Q: A tyrosine on one of the target's strands meets the starting binder's sheet. The target is a bacterial DUF4102 domain-containing protein, possibly just one domain of it, and the binder is an 84-residue minibinder.

Target: MPLSDRAIRSAKPKPKPYKISDGEGMFLLVHPNGSKYFRLKYRYAGKERTLALGVFPATTLCDVTDPAGRFSLA

Starting binder: MESFEEILRKFKEENPKAKMVKEGSRITMEYEKNGIHFVFNSSGKRNRLIIVVLSKKMKEGVFVTDKSRAEREIKEVIREALSQ

Predicted starting complex, target first:
Amino acid sequence: MPLSDRAIRSAKPKPKPYKISDGEGMFLLVHPNGSKYFRLKYRYAGKERTLALGVFPATTLCDVTDPAGRFSLA
Amino acid sequence: MESFEEILRKFKEENPKAKMVKEGSRITMEYEKNGIHFVFNSSGKRNRLIIVVLSKKMKEGVFVTDKSRAEREIKEVIREALSQ
């Protein structure tokens, strides 16, 4: 099920870190201290890699889904 | 409307070194030029293609596009990454 701003804001920390998936390898990692990280899992050259996209709320759901906010083409 | 598979296969025809893998509805494609690596990922279930750009200095970028913009924006992302 895709992430929403409401789901991200309402996610509560647990004793162990856990993930909330958005799809296509994108997910929110919820840390026990309450920090929320956007991450992207992808495969390259036969290896699985995880890319840090940013920390909520400084990085928003729109930032990771809107190309203008992540990778400038200008 | 073209699917992401059709769009990426057209790219691969023009760039034979690209490696494309389909697993069910999920499509990935890997492409490298001038030491810069590009990874394309689609679930096939959403109008969303995620492009990861891995630069020569380990700088990573993420770009997101949709079916209506993908042919143009893939070329733009690659051109901009190579012109750094």

How do they fit together?

A: These structures and outcomes are a model's predictions, with no laboratory measurement behind them. The binder's strands cover target Y44 (that tyrosine), Y42 and L40, while binder R46 and R48 form salt bridges with target D22 and E24.

Q: What about F63→L and V64→M in the binder's fifth strand, with A81→I in its second helix? F63 touches target L73, V64 touches target P67, and A81 has no steady partner.

A: By the model, this variant is less likely to bind. It has no reliable placement, so the contacts cannot single out a culprit. The starting design stays.

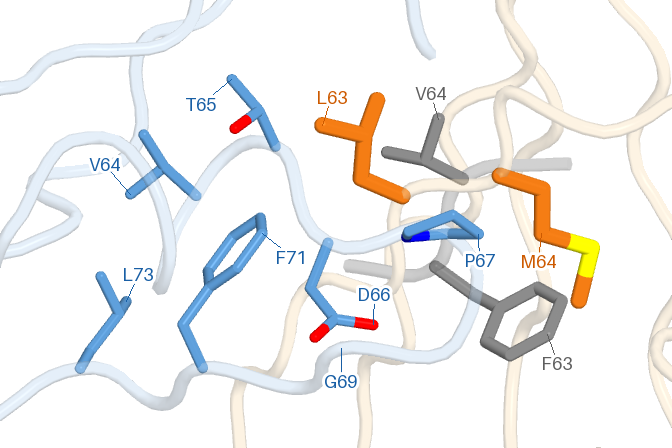
F63→L and V64→M near target P67 and L73, with old side chains gray, new ones orange and target residues blue. In every panel, a dashed line is a polar contact in that particular model; some don't hold up in repeat predictions, and the text doesn't count them.

Q: And R69→D, in a binder loop that grazes target P67?

A: Predicted binding becomes less likely, and the edit is dropped. The charge reverses and no dependable pose emerges, which so faint a contact hardly explains.

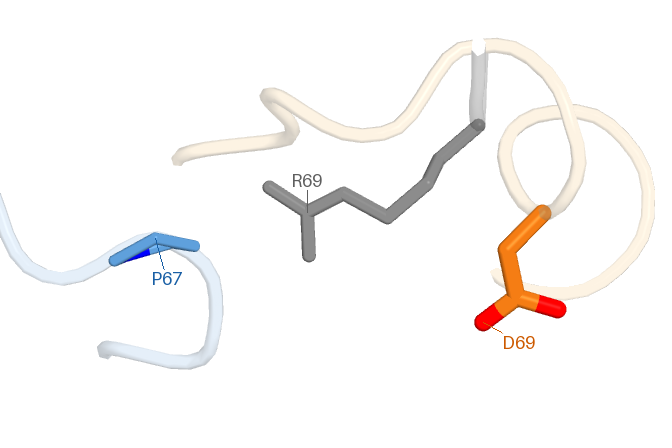
R69→D near target P67.

Q: Take H37→A, G44→K and F63→Y. Binder H37, on the third strand, packs against and hydrogen-bonds to target Y44. Loop residue G44 has no steady partner, and F63 touches target L73.

A: The model finds this more likely to bind, making it the best design so far. Binder A37 still touches target Y44, Y63 lies against target R70, and K44 has no steady contact. Binder R46 loses its salt bridge to target E24. An aromatic ring can suit arginine's flat end, but no edit can be credited alone.

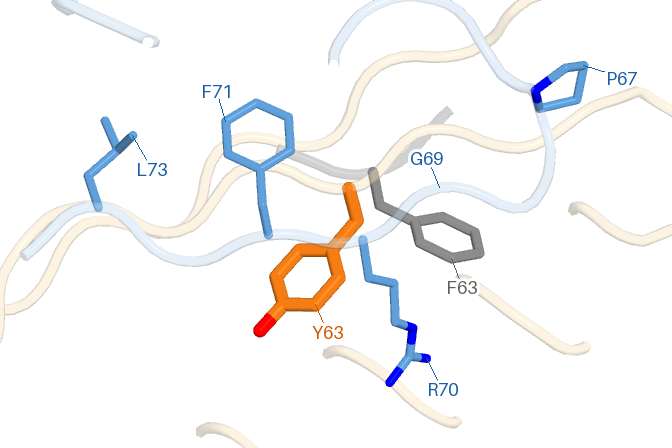
F63→Y near target R70, F71 and L73.

Q: What of R46→Y with K59→M? Binder R46, in a loop, salt-bridges target D22 and touches P2 and E24. K59, on the fifth strand, touches target A74.

A: Binding is more likely again, by the model, and both edits carry forward. Binder Y46 hydrogen-bonds to target D22 and packs against it and T65, while M59 meets target L51. Binder R48 releases the acidic pair, and S25 and R26 gain hydrogen bonds to target E24. Added nonpolar packing may help, though the edits are not separated.

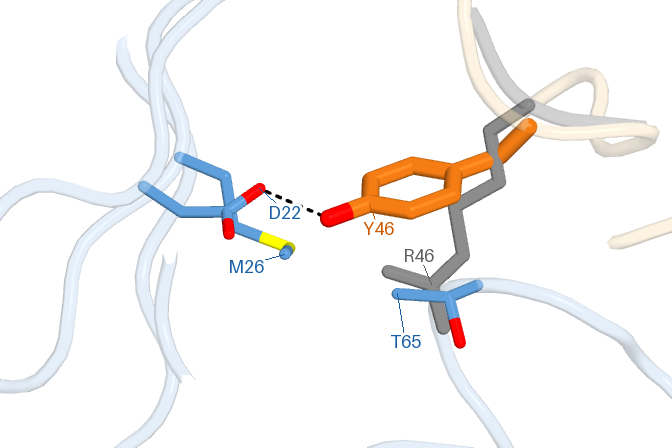
R46→Y near target D22, M26 and T65, with the old binder overlaid on the new pose.

Q: How does V64→I fare, where the binder's valine rests on target P67?

A: The model rates it less likely to bind, so valine stays. Isoleucine touches the target's V64 instead, while binder K44 and K45 lose bonds to target E24 and D22. The extra bulk may nudge the binder out of place.

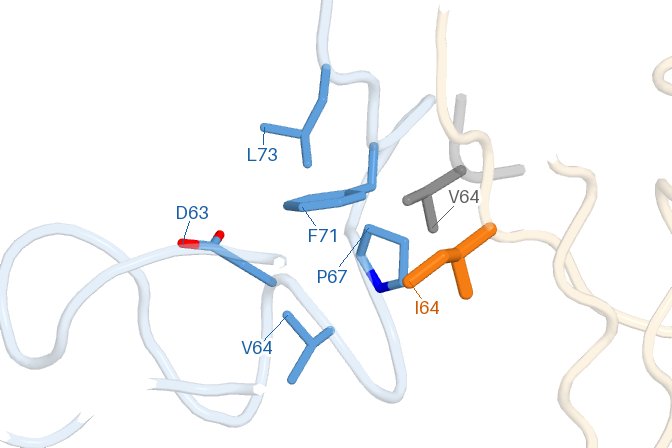
V64→I near target V64 and P67.

Q: Consider A37→T with V77→E. Binder A37 touches target Y44, and V77, in the second helix, has no steady target contact.

A: This is far less likely to bind, by the model, and is set aside. Binder T37 still touches target Y44 and E77 finds no partner, so the contacts explain little. A charge at 77 might disturb the binder's own packing.

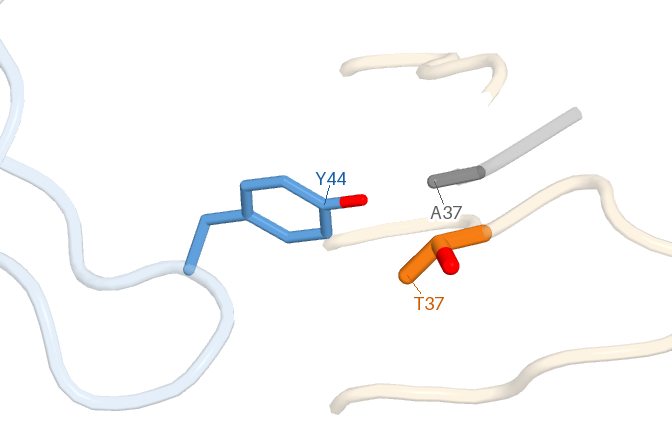
A37→T beside target Y44.

Q: What about E30→I, S43→A and I50→T? Binder E30, on the second strand, touches target Y44 and hydrogen-bonds to A45's backbone. Loop residue S43 hydrogen-bonds to target E24, and I50, on the fourth strand, packs against target L40.

A: The predicted chance of binding falls sharply, and none is kept. All still touch their neighbors, but I30 and A43 cannot form the old side-chain hydrogen bonds, and T50 offers target L40 less nonpolar surface. Any of these could contribute.

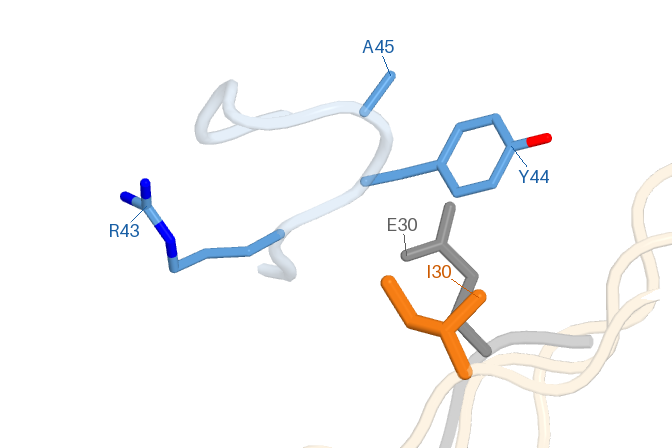
E30→I near target R43, Y44 and A45.

Q: And R26→Q, Y46→R and Y63→D? Binder R26, on the second strand, hydrogen-bonds to the backbone of target E24 and K41. Y46 holds target D22 and T65, and Y63 now touches target F71.

A: Much less likely to bind, the model says, so these are discarded. The pose shifts: binder Q26 keeps target E24 but loses K41, R46 salt-bridges D22, and D63 touches P67. Losing aromatic packing may outweigh the salt bridge, though the blame cannot be divided.

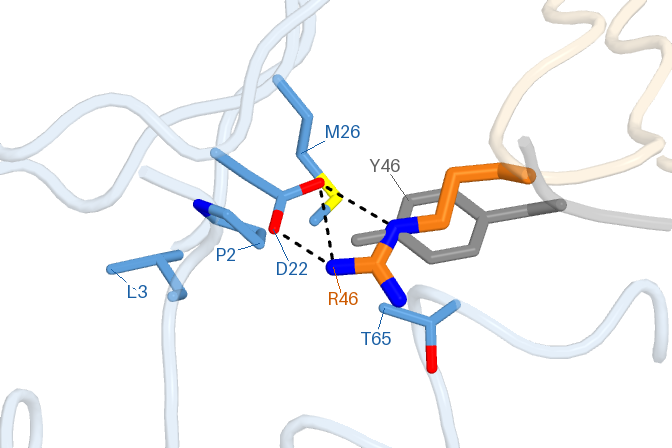
Y46→R near target D22, M26 and T65.

Q: What does R69→D do on this background, where the binder's arginine brushes target P67, G69 and R70?

A: The variant is more likely to bind, by the model, and becomes the best design so far. Binder D69 has no steady contact, while V62 gains packing against target R70. Relief of repulsion from R70 is conceivable, but the same edit hurt the starting design, so any benefit depends on context.

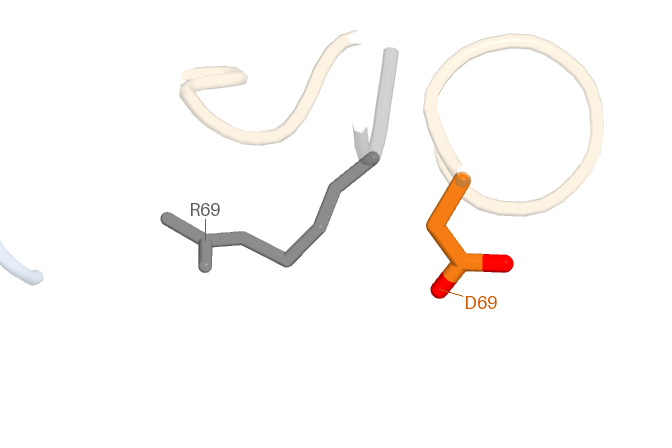
R69→D, with the old binder overlaid on the new pose and no target residue close enough to draw.

Q: What about I50→R with V64→I? Binder I50 packs against target L40, and V64 now lacks a steady partner.

A: The model makes binding far less likely, and both are left behind. No convincing pose appears. A charge against leucine is suspect, but V64→I has already hurt by itself.

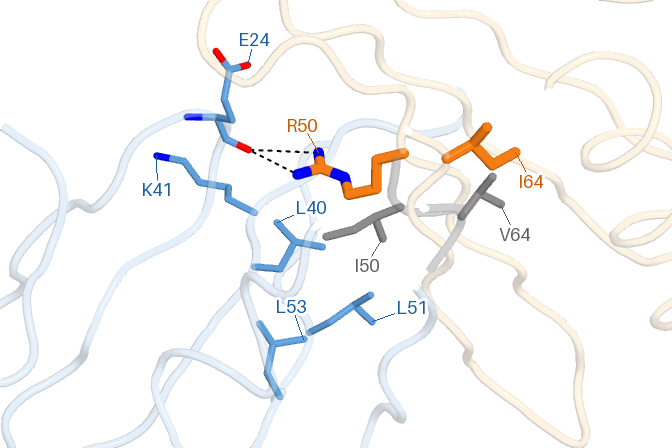
I50→R and V64→I, with target L40, K41, L51 and L53.

Q: And T28→A, on the binder's second strand, with V64→I? Neither old residue steadily touches the target.

A: Binding looks much less likely to the model, so neither is adopted. The new residues make no steady contact either, yet binder E30, K44 and K45 lose bonds to target A45, E24 and D22. The effect seems indirect, perhaps through the binder's sheet.

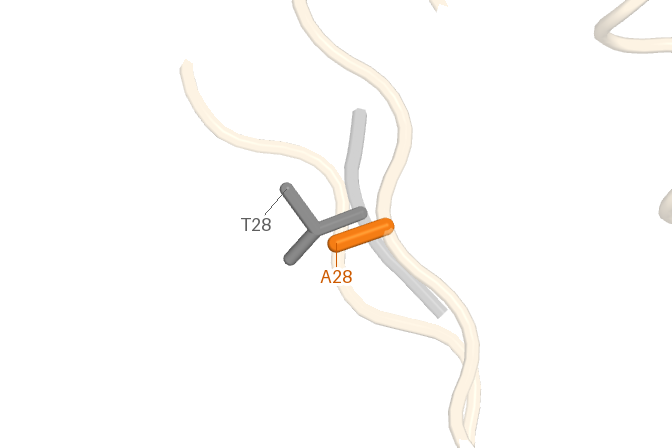
T28→A, with no target residue close enough to draw.

Q: Take E23→L with E30→V. Binder E23, on the first strand, grazes target R43, while E30 touches target Y44 and bonds to A45's backbone.

A: This pair is far less likely to bind, by the model, and is not retained. Binder L23 has no steady contact, and V30 keeps the packing without the hydrogen bond. K44 and K45 again lose their bonds. Both substitutions at 30 remove that backbone link, suggesting it matters, though neither came alone.

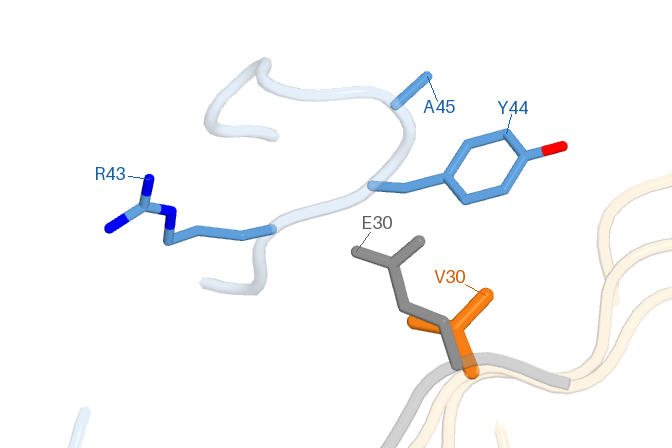
E30→V near target R43, Y44 and A45.

Q: What about Y46→F? The binder's tyrosine hydrogen-bonds to target D22 and packs against it and T65.

A: By the model, binding becomes far less likely, so tyrosine remains. The variant has no trustworthy pose. Only the hydroxyl is removed, which suggests that a ring here needs a hydrogen-bond donor for target D22.

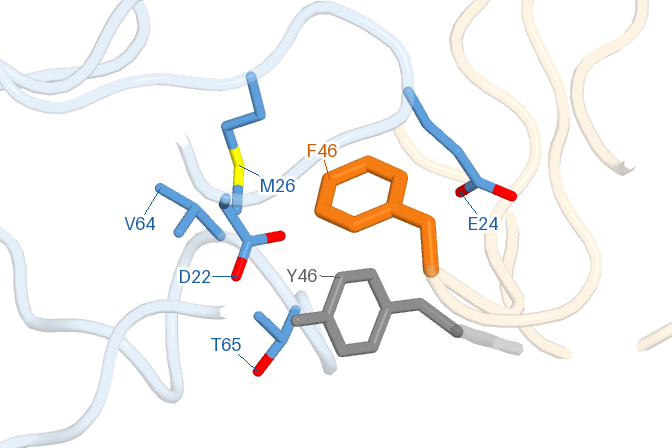
Y46→F near target D22 and T65, with the variant overlaid on the earlier design's pose.

Q: And Y46→K with E76→Q? Binder Y46 has those same contacts, and E76, in the second helix, skims target R70.

A: The model judges this much less likely to bind, and neither edit stays. Binder K46 salt-bridges target D22 and touches E24 rather than T65, while Q76 has no steady partner. Binder R26 and K44 lose hydrogen bonds to target E24. Charge may be a poor substitute for the ring, although Q76 could contribute.

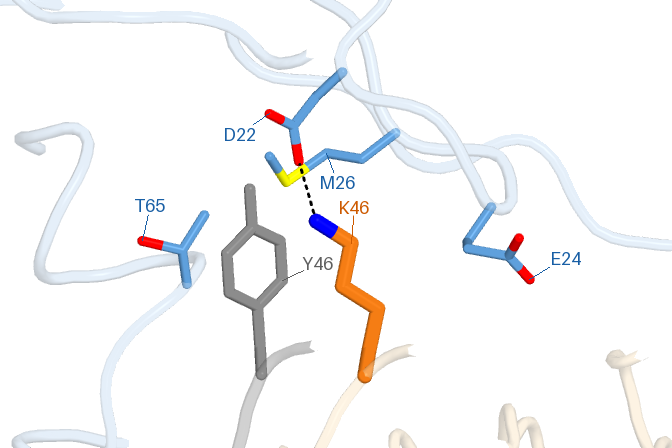
Y46→K near target D22, E24 and T65.

Q: How about R26→T, where the binder's arginine lies against target E24 and bonds to the backbone of E24 and K41?

A: Predicted binding is far less likely, and arginine is kept. Threonine only grazes target E24, probably because it is too short to reach those backbone atoms. New contacts elsewhere, including a salt bridge from binder E60 to target R70, do not compensate.

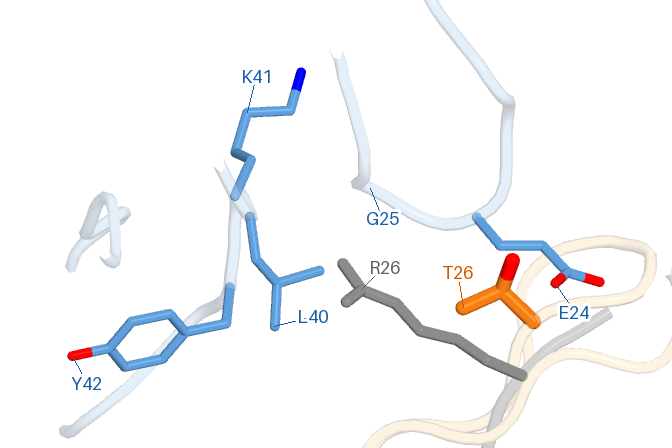
R26→T near target E24 and K41.

Q: What does I50→R do alone, replacing the binder's contact with target L40?

A: It leaves the binder far less likely to bind, by the model, and is rejected. No credible pose is found, even with binder V64 intact. A long, charged side chain probably fits poorly against this nonpolar patch.

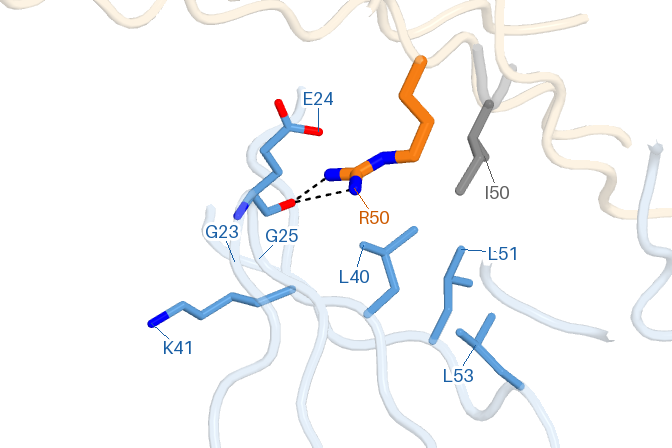
I50→R near target E24, L40 and K41.

Q: Which design comes out best overall?

A: The one carrying H37→A, G44→K, R46→Y, K59→M, F63→Y and R69→D. It has a confidently modelled interface and is predicted to be far more likely to bind than the start.

Its sequence: MESFEEILRKFKEENPKAKMVKEGSRITMEYEKNGIAFVFNSSKKYNRLIIVVLSKKMMEGVYVTDKSDAEREIKEVIREALSQ

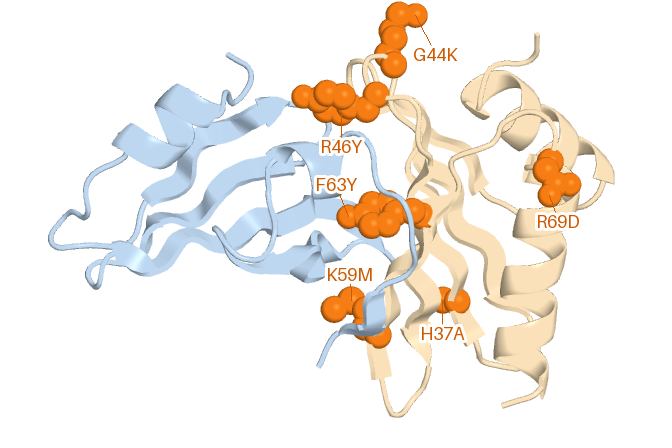
The whole final complex, with the target pale blue, the binder pale orange and side chains changed from the start as orange spheres.

Q: What does this target want from a binder?

A: The predictions favor nonpolar side chains over target L40, Y42, Y44 and L51, supplied by binder A37, V39, I50, V52, L54 and M59. Around target D22 and E24 they favor hydrogen-bond donors, especially tyrosine at binder 46 and a long arginine at 26, accompanied by S25, S43 and K45. Binder M59 and G61 pair backbones with target L73 and F71, while Y63 covers P67 and F71. With less direct evidence, the predictions favor glutamate at 30, reaching target A45's backbone, and aspartate at 69 only in the later background. They disfavor arginine at 50, losing the hydroxyl at 46, shortening 26 and enlarging valine 64.